Q: What chemical problem does this site on XkdF, a phage-like element PBSX protein from an uncultured Caudovirales phage, pose for a nanobody?

A: It mixes acidic side chains, which need polar partners when buried, with nonpolar ones that favor being covered. The complexes here are models, and every binding outcome is a prediction drawn from them.

Q: These are the sequences, numbered sequentially along each chain rather than by an antibody scheme.

Target: MATRSRIGVELEGGKVISVYCHHDGYISGVGTDLMEKFPNGTDSSEVEEYIKEGDRSSVDLSYKEWRDERCPPKRRETVSLFFDGDIEEYGYLYTAEGEWLVKKSGSQVERDPVPLAYVLSGTVNI

Starting nanobody: QVQLVESGGGLVQPGRSLRLSCAASGYINRIYSMAWYRQAPGKQRELVASIYSEYLIIYADSVKGRFTISRDNGKNTVYLQMNSLKPEDTAVYYCNVGFKTYWGQGTQVTVSS

The predicted pose of the binder on its target:
Amino acid sequence: MATRSRIGVELEGGKVISVYCHHDGYISGVGTDLMEKFPNGTDSSEVEEYIKEGDRSSVDLSYKEWRDERCPPKRRETVSLFFDGDIEEYGYLYTAEGEWLVKKSGSQVERDPVPLAYVLSGTVNI
Amino acid sequence: QVQLVESGGGLVQPGRSLRLSCAASGYINRIYSMAWYRQAPGKQRELVASIYSEYLIIYADSVKGRFTISRDNGKNTVYLQMNSLKPEDTAVYYCNVGFKTYWGQGTQVTVSS
């Protein structure tokens, strides 16, 4: 049973494209790997091109490389609809202004997604 | 392409107050995190306060209880109310968006007798 995640990028106009990531979806896995690969401030077009490669086994291994299979990205109409997925335990979104946000499914909250950098630094726990 | 314009800095005596403002424009969709940093001569820029929402606000220990960060809903404008100012608060204050991604030009605050 893998910890699954959804990785998305916010497009101009507020829509999102996203892919599924099968392994290591928790903060110290996918969260750390995304911030290392695409630090905050990275041009969102770089993340968009990464998302267009399709679903992934992990941050650095696409489904194509893993199983010779490519599943194209899904579209969501809003950031809120991206984060409200039912299956994946974590959602990671790169905003059009260049910041990672994260939300854990089934977390409490009065709280919506929070900046990934605050979670990685230990300032916020989710 | 985000542009940040700070205002409200100045020279004041210890114990007085200032209110800084920063207006953001040129953003693509919307701005989630906004913050104030400061840099005194010869020192590294340090976080003063950040606000993601009314319910997620962080302050540096040195300013807790004296400074209040807020933002205007519906505008991308962040404010820093600075009360009980001390000489140690003397610095250039920078507005920030996107967790260090976009910076203003800075506004000088000098607290001196």

If we introduce serine in place of the binder's Tyr32, should we expect an improvement?

A: No, expect a decline. Tyr32, in CDR1, rests against the target's Thr95 and Leu101, while the variant has no reliable pose. Serine is probably too small to cover that patch.

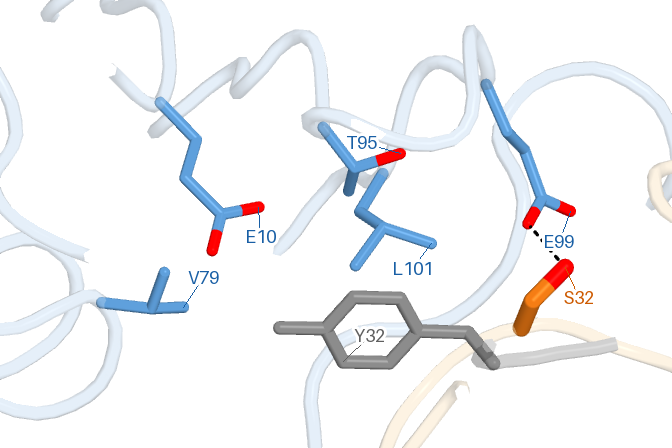
Serine in place of Tyr32 near the target's Thr95 and Leu101, with the old side chain gray, the new one orange and target residues blue. Only one of the repeated predictions is pictured each time, with dashes for its possible hydrogen bonds; only those that persist from model to model count as bonds in the text.

Q: How would you classify the effect of lysine in place of Ser33?

A: Predicted binding decreases. Ser33, also in CDR1, hydrogen-bonds to the target's Glu99, and with lysine the model finds no convincing placement. The charge is complementary, but the long chain may not fit.

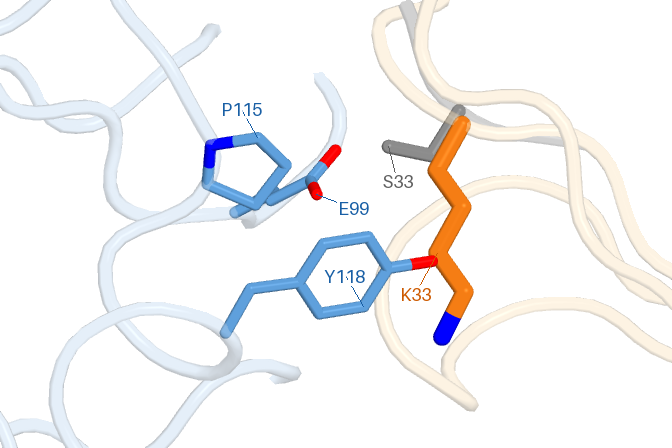
Lysine in place of Ser33, overlaid on the earlier pose beside the target's Glu99.

Q: Is tyrosine in place of Leu56 predicted to strengthen or weaken binding?

A: It is predicted to strengthen it. In CDR2, leucine touches the target's Val114 and Val124. Tyrosine instead lies against Glu110 and Arg111 and hydrogen-bonds to the Arg111 backbone, so its reach and polar tip may help. The binder's Tyr27 also gains contact with the target's Glu97. This becomes the current lead.

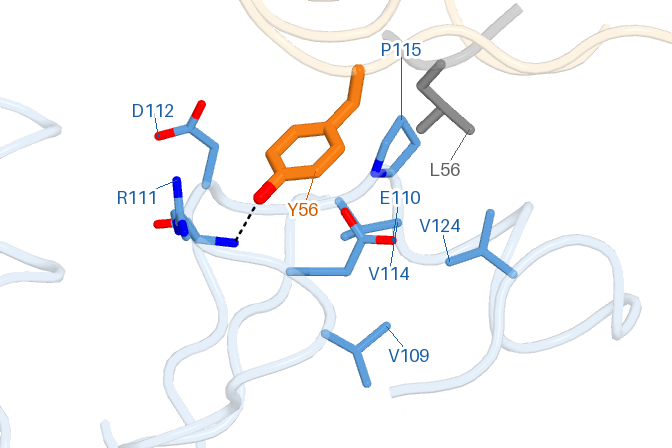
Tyrosine in place of Leu56, with the target's Glu110, Arg111, Val114 and Val124.

Q: Would leucine in place of Tyr56, glutamine in place of Ile58, valine in place of Phe99 and glycine in place of Thr101 hurt the binder's grip?

A: Yes, predicted binding weakens greatly, with no dependable pose. Besides undoing the tyrosine swap, this alters Ile58, which meets the target's Tyr118 and Thr123, and shrinks CDR3 residues touching the target's Ala117, Tyr118 and Asn40. Lost packing is plausible, but no single swap can be blamed.

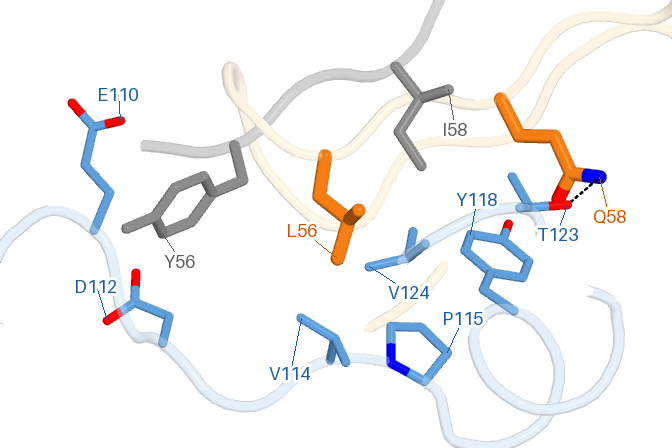
Leucine in place of Tyr56 and glutamine in place of Ile58, near the target's Val114, Tyr118 and Thr123.

Q: Is lysine in place of Ile28 affinity-enhancing, affinity-reducing or neutral?

A: Affinity-reducing, by prediction. Ile28 in CDR1 contacts the target's Glu12 and Ala96, and its backbone hydrogen-bonds to Glu97. The variant has no settled pose despite the acids nearby, and the contacts leave the reason unclear.

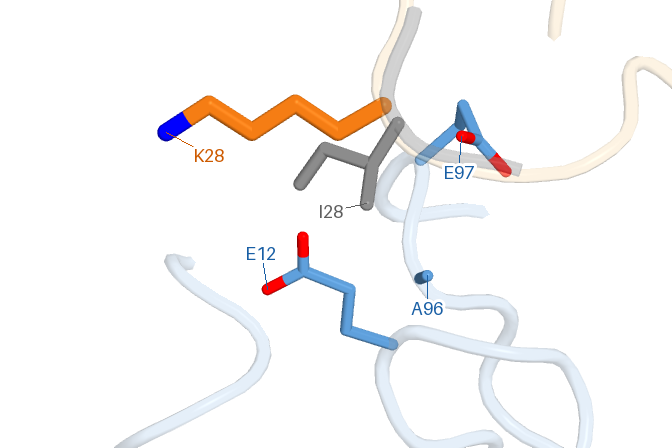
Lysine in place of Ile28, overlaid on the earlier pose near the target's Glu12, Ala96 and Glu97.

Q: If we combine phenylalanine in place of Tyr27, lysine in place of Ile28, valine in place of Ile58 and glycine in place of Lys100, should we expect an improvement?

A: Yes, improvement is expected. The pose shifts, and Lys28 forms a salt bridge with the target's Glu12. Phe27 keeps the contact with Glu97, Val58 keeps Tyr118 but loses Thr123, and position 100 has no lasting contact either way. The binder's Asn29 gains the target's Ala96 but gives up hydrogen bonds to Gly13 and Glu97. Since lysine alone fares worse, its value seems to depend on the accompanying swaps. The whole set enters the current lead.

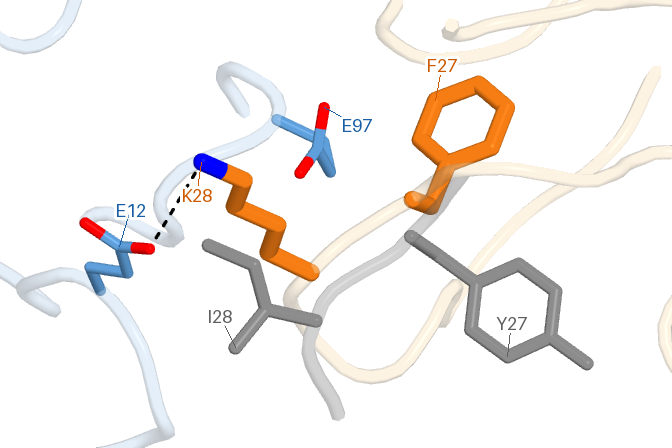
Lysine in place of Ile28 and phenylalanine in place of Tyr27 by the target's Glu12 and Glu97, with the old binder overlaid on the new pose.

Q: How would you classify tyrosine in place of Ser33?

A: Predicted binding decreases sharply. Serine's hydrogen bond to the target's Glu99 gives way to an uncertain pose. Tyrosine also has a hydroxyl, but carries it much farther out. As with lysine, crowding is a likely cause.

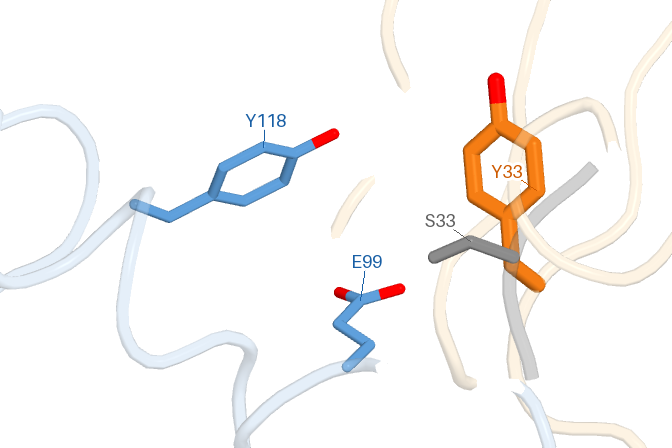
Tyrosine in place of Ser33, with the target's Glu99 and Tyr118.

Q: Is phenylalanine in place of Tyr52 predicted to strengthen or weaken binding?

A: It is predicted to strengthen it. This CDR2 tyrosine contacts the target's Leu101, Val114 and Pro115 and hydrogen-bonds to the Pro113 backbone. Phenylalanine gives up that bond and sits against Glu99, Leu101 and Pro115, while the binder's Tyr56 gains Pro115. Without the hydroxyl, the ring may settle better on this largely nonpolar patch. The current lead takes this swap.

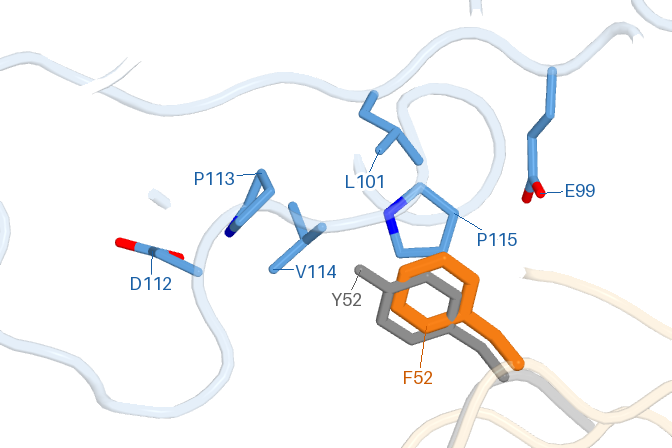
Phenylalanine in place of Tyr52, among the target's Glu99, Leu101, Pro113 and Pro115.

Q: Would tyrosine in place of Arg30, tyrosine in place of Ser33, aspartate in place of Tyr56 and lysine in place of Val97 hurt the grip?

A: Yes, the prediction is far weaker, and no clear pose emerges. In the current lead, Tyr56 covers the target's Val114, Pro115, Tyr118 and Val124, a poor setting for aspartate. The binder's Arg30 and Val97 only graze the target's Glu97. Tyrosine at 33 is already costly alone, so the other swaps cannot be judged.

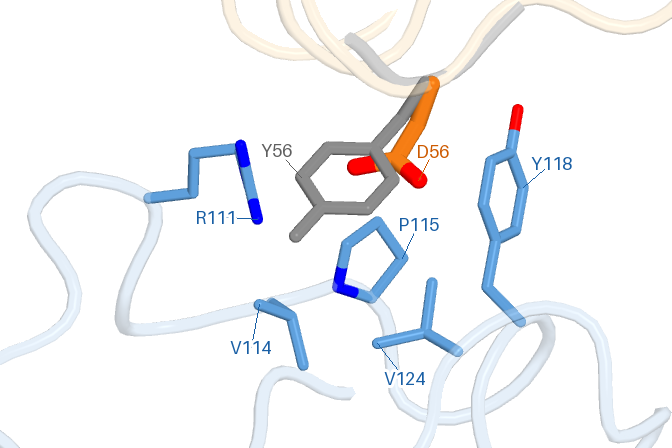
Aspartate in place of Tyr56, overlaid on the earlier pose by the target's Val114, Pro115, Tyr118 and Val124.

Q: How would you categorise asparagine in place of Ser33, isoleucine in place of Tyr56, aspartate in place of Ile57 and asparagine in place of Tyr102?

A: Strongly affinity-reducing in the model. Asn33 only brushes the target's Glu99. Ile56 retains Val114 and Val124 but loses Pro115 and Tyr118, and the backbone hydrogen bonds from binder positions 56 and 57 to Tyr118 disappear. Position 102 stays marginal. The losses in CDR1 and CDR2 may add up.

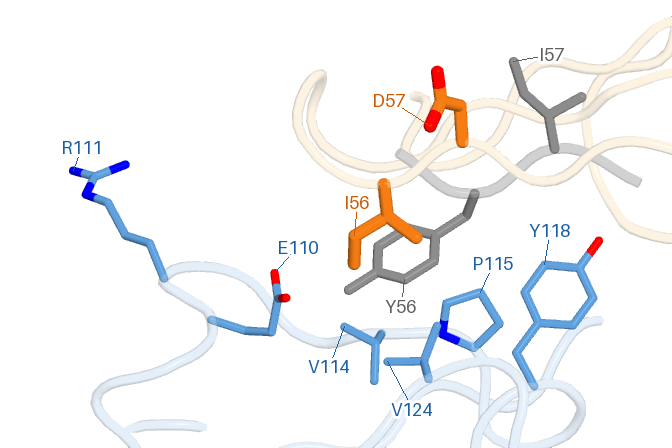
Isoleucine in place of Tyr56 and aspartate in place of Ile57, near the target's Val114, Tyr118 and Val124.

Q: With tyrosine in place of Phe27, threonine in place of Lys28, tyrosine in place of Phe52 and arginine in place of Gly100, should we expect an improvement?

A: No, expect a steep decline, with no trustworthy pose. Threonine cannot make the salt bridge to the target's Glu12, and position 52 returns to the less favored ring. Either could contribute, as could the swaps at 27, beside the target's Glu97, and at 100, which has no stable contact.

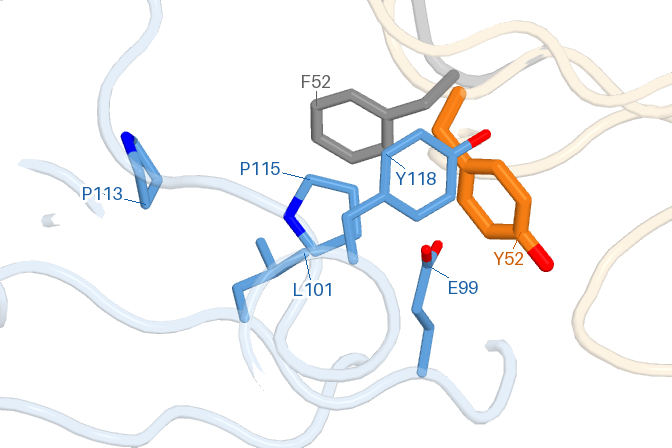
Tyrosine in place of Phe52, overlaid on the earlier pose near the target's Leu101, Pro113 and Pro115.

Q: How would you classify proline in place of Asn29, glycine in place of Ser50, histidine in place of Tyr56 and valine in place of Tyr102?

A: Predicted binding decreases greatly, and the placement is unresolved. Asn29 hydrogen-bonds to the target's Glu10 and the Leu11 backbone, which proline cannot reproduce. Histidine offers less surface to the target's Pro115 and Tyr118. These seem likelier causes than the swaps at Ser50 and Tyr102, which hardly reach the target, though none is isolated.

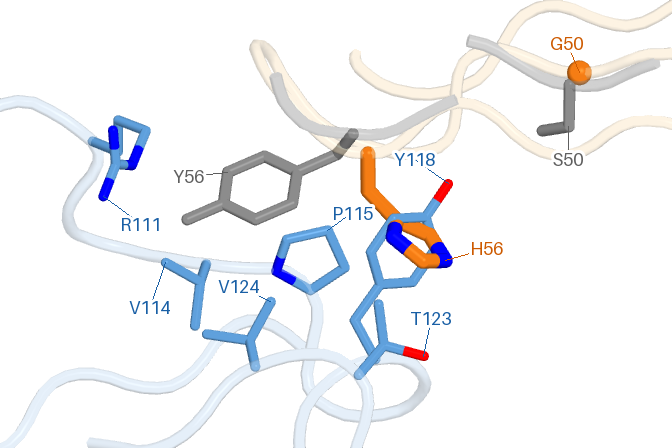
Histidine in place of Tyr56 and glycine in place of Ser50, overlaid on the earlier pose near the target's Pro115 and Tyr118.

Q: Are tryptophan in place of Phe52, phenylalanine in place of Tyr55, leucine in place of Tyr56 and histidine in place of Gly98 together predicted to strengthen or weaken binding?

A: They are predicted to weaken it greatly, leaving no firm pose. Tryptophan may crowd the target's Leu101 and Pro115, and leucine removes the ring at 56. Histidine adds bulk where the binder skims the target's Gly41 and Glu97, while Tyr55 has no regular contact to lose. Their separate effects are unknown.

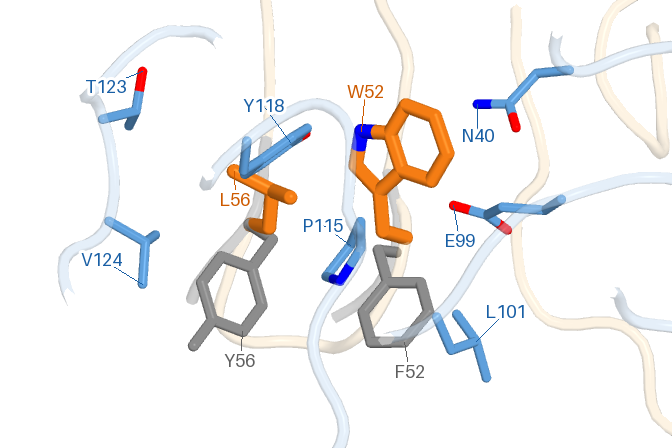
Leucine in place of Tyr56 and tryptophan in place of Phe52, overlaid on the earlier pose by the target's Leu101, Pro115 and Tyr118.

Q: Would phenylalanine in place of Tyr102 hurt the grip?

A: Yes, it is expected to weaken binding. This CDR3 tyrosine just grazes the target's Glu97, whereas phenylalanine packs against it. Pressing a nonpolar ring onto a carboxylate may cost hydration, though that is only an inference.

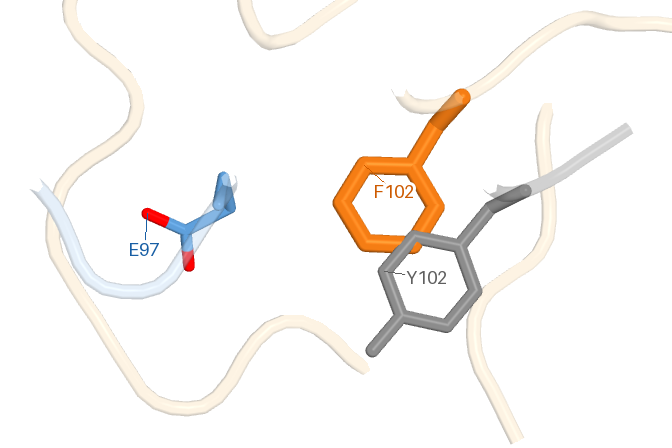
Phenylalanine in place of Tyr102, beside the target's Glu97.

Q: How would you categorise isoleucine in place of Tyr102?

A: About affinity-neutral, as modelled. The faint contact with the target's Glu97 disappears, suggesting that it contributes little. The current lead keeps tyrosine.

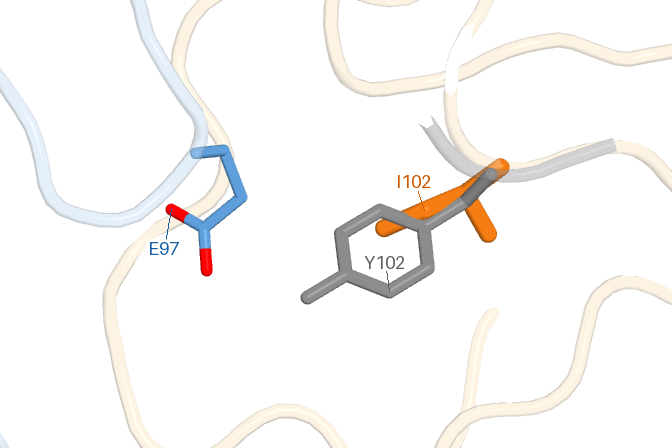
Isoleucine in place of Tyr102, with the target's Glu97.

Q: If we introduce glutamine in place of Asn29, should we expect an improvement?

A: No, expect a large decline. Asn29 nestles against the target's Glu10, Glu12 and Ala96, with hydrogen bonds to Glu10 and the Leu11 backbone. Glutamine has the same amide, yet yields no secure pose. Its extra methylene probably carries the amide out of position.

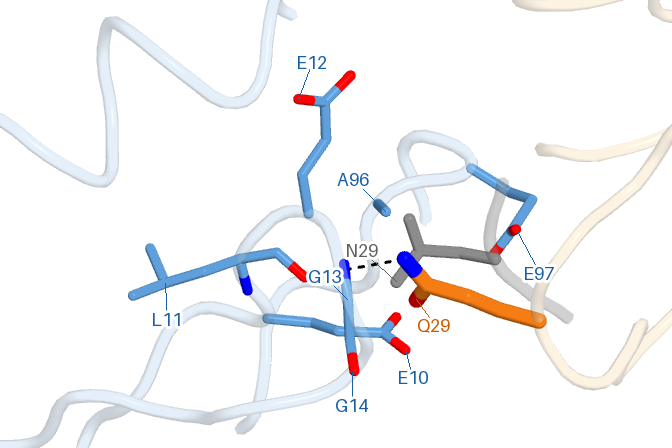
Glutamine in place of Asn29, near the target's Glu10, Leu11, Glu12 and Ala96.

Q: How would you classify glycine in place of Tyr55?

A: Predicted binding decreases sharply. Neither residue holds a lasting target contact, but the binder's Ile57 loses its backbone hydrogen bond to the target's Tyr118. Glycine may loosen CDR2, harming the interface indirectly.

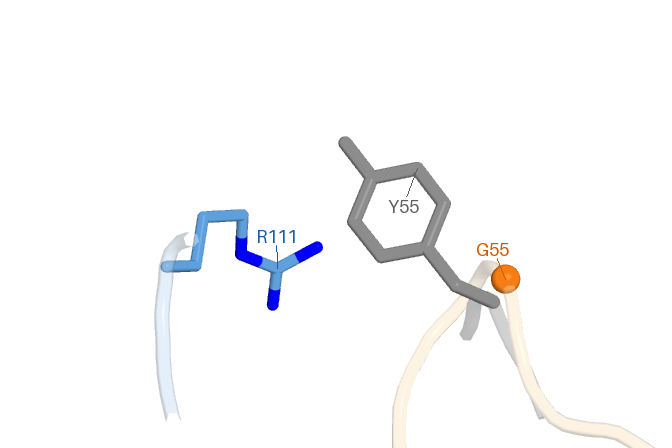
Glycine in place of Tyr55, with the target's Arg111.

Q: Which design is best overall?

A: The current lead, carrying the swaps to Phe27, Lys28, Phe52, Tyr56, Val58 and Gly100. It is predicted to bind far better than the start, with moderate confidence in its interface.

Final nanobody: QVQLVESGGGLVQPGRSLRLSCAASGFKNRIYSMAWYRQAPGKQRELVASIFSEYYIVYADSVKGRFTISRDNGKNTVYLQMNSLKPEDTAVYYCNVGFGTYWGQGTQVTVSS

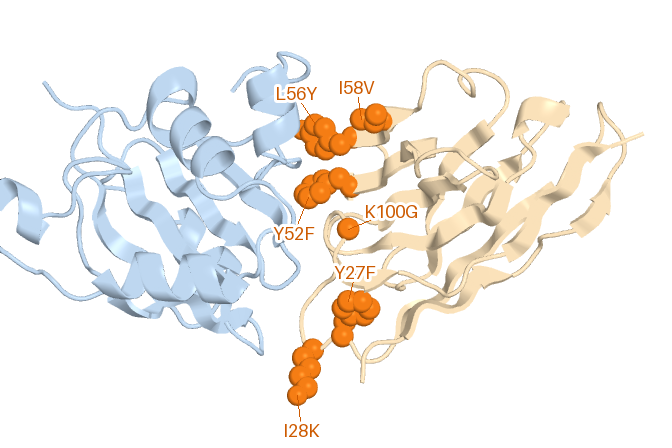
The final complex, with the target pale blue, the binder pale orange and side chains that differ from the start as orange spheres.

Q: What does this target want from a binder?

A: The predictions favor precisely sized polar groups facing the target's acids: Asn29 at Glu10 and Ser33 at Glu99, with Lys28 at Glu12 favored only alongside its companion swaps. They favor aromatic rings over the nonpolar patches: Tyr32 on the target's Thr95 and Leu101, Phe52 on Leu101 and Pro115, and Tyr56 across Val114, Pro115, Tyr118 and Val124. The binder's Ile57 backbone and Val58 also engage Tyr118, while its Phe27 meets the target's Glu97 and its Phe99 meets Asn40 and Glu99. The models argue against longer side chains at binder positions 29 and 33, serine at 32, glycine at 55 and phenylalanine at 102.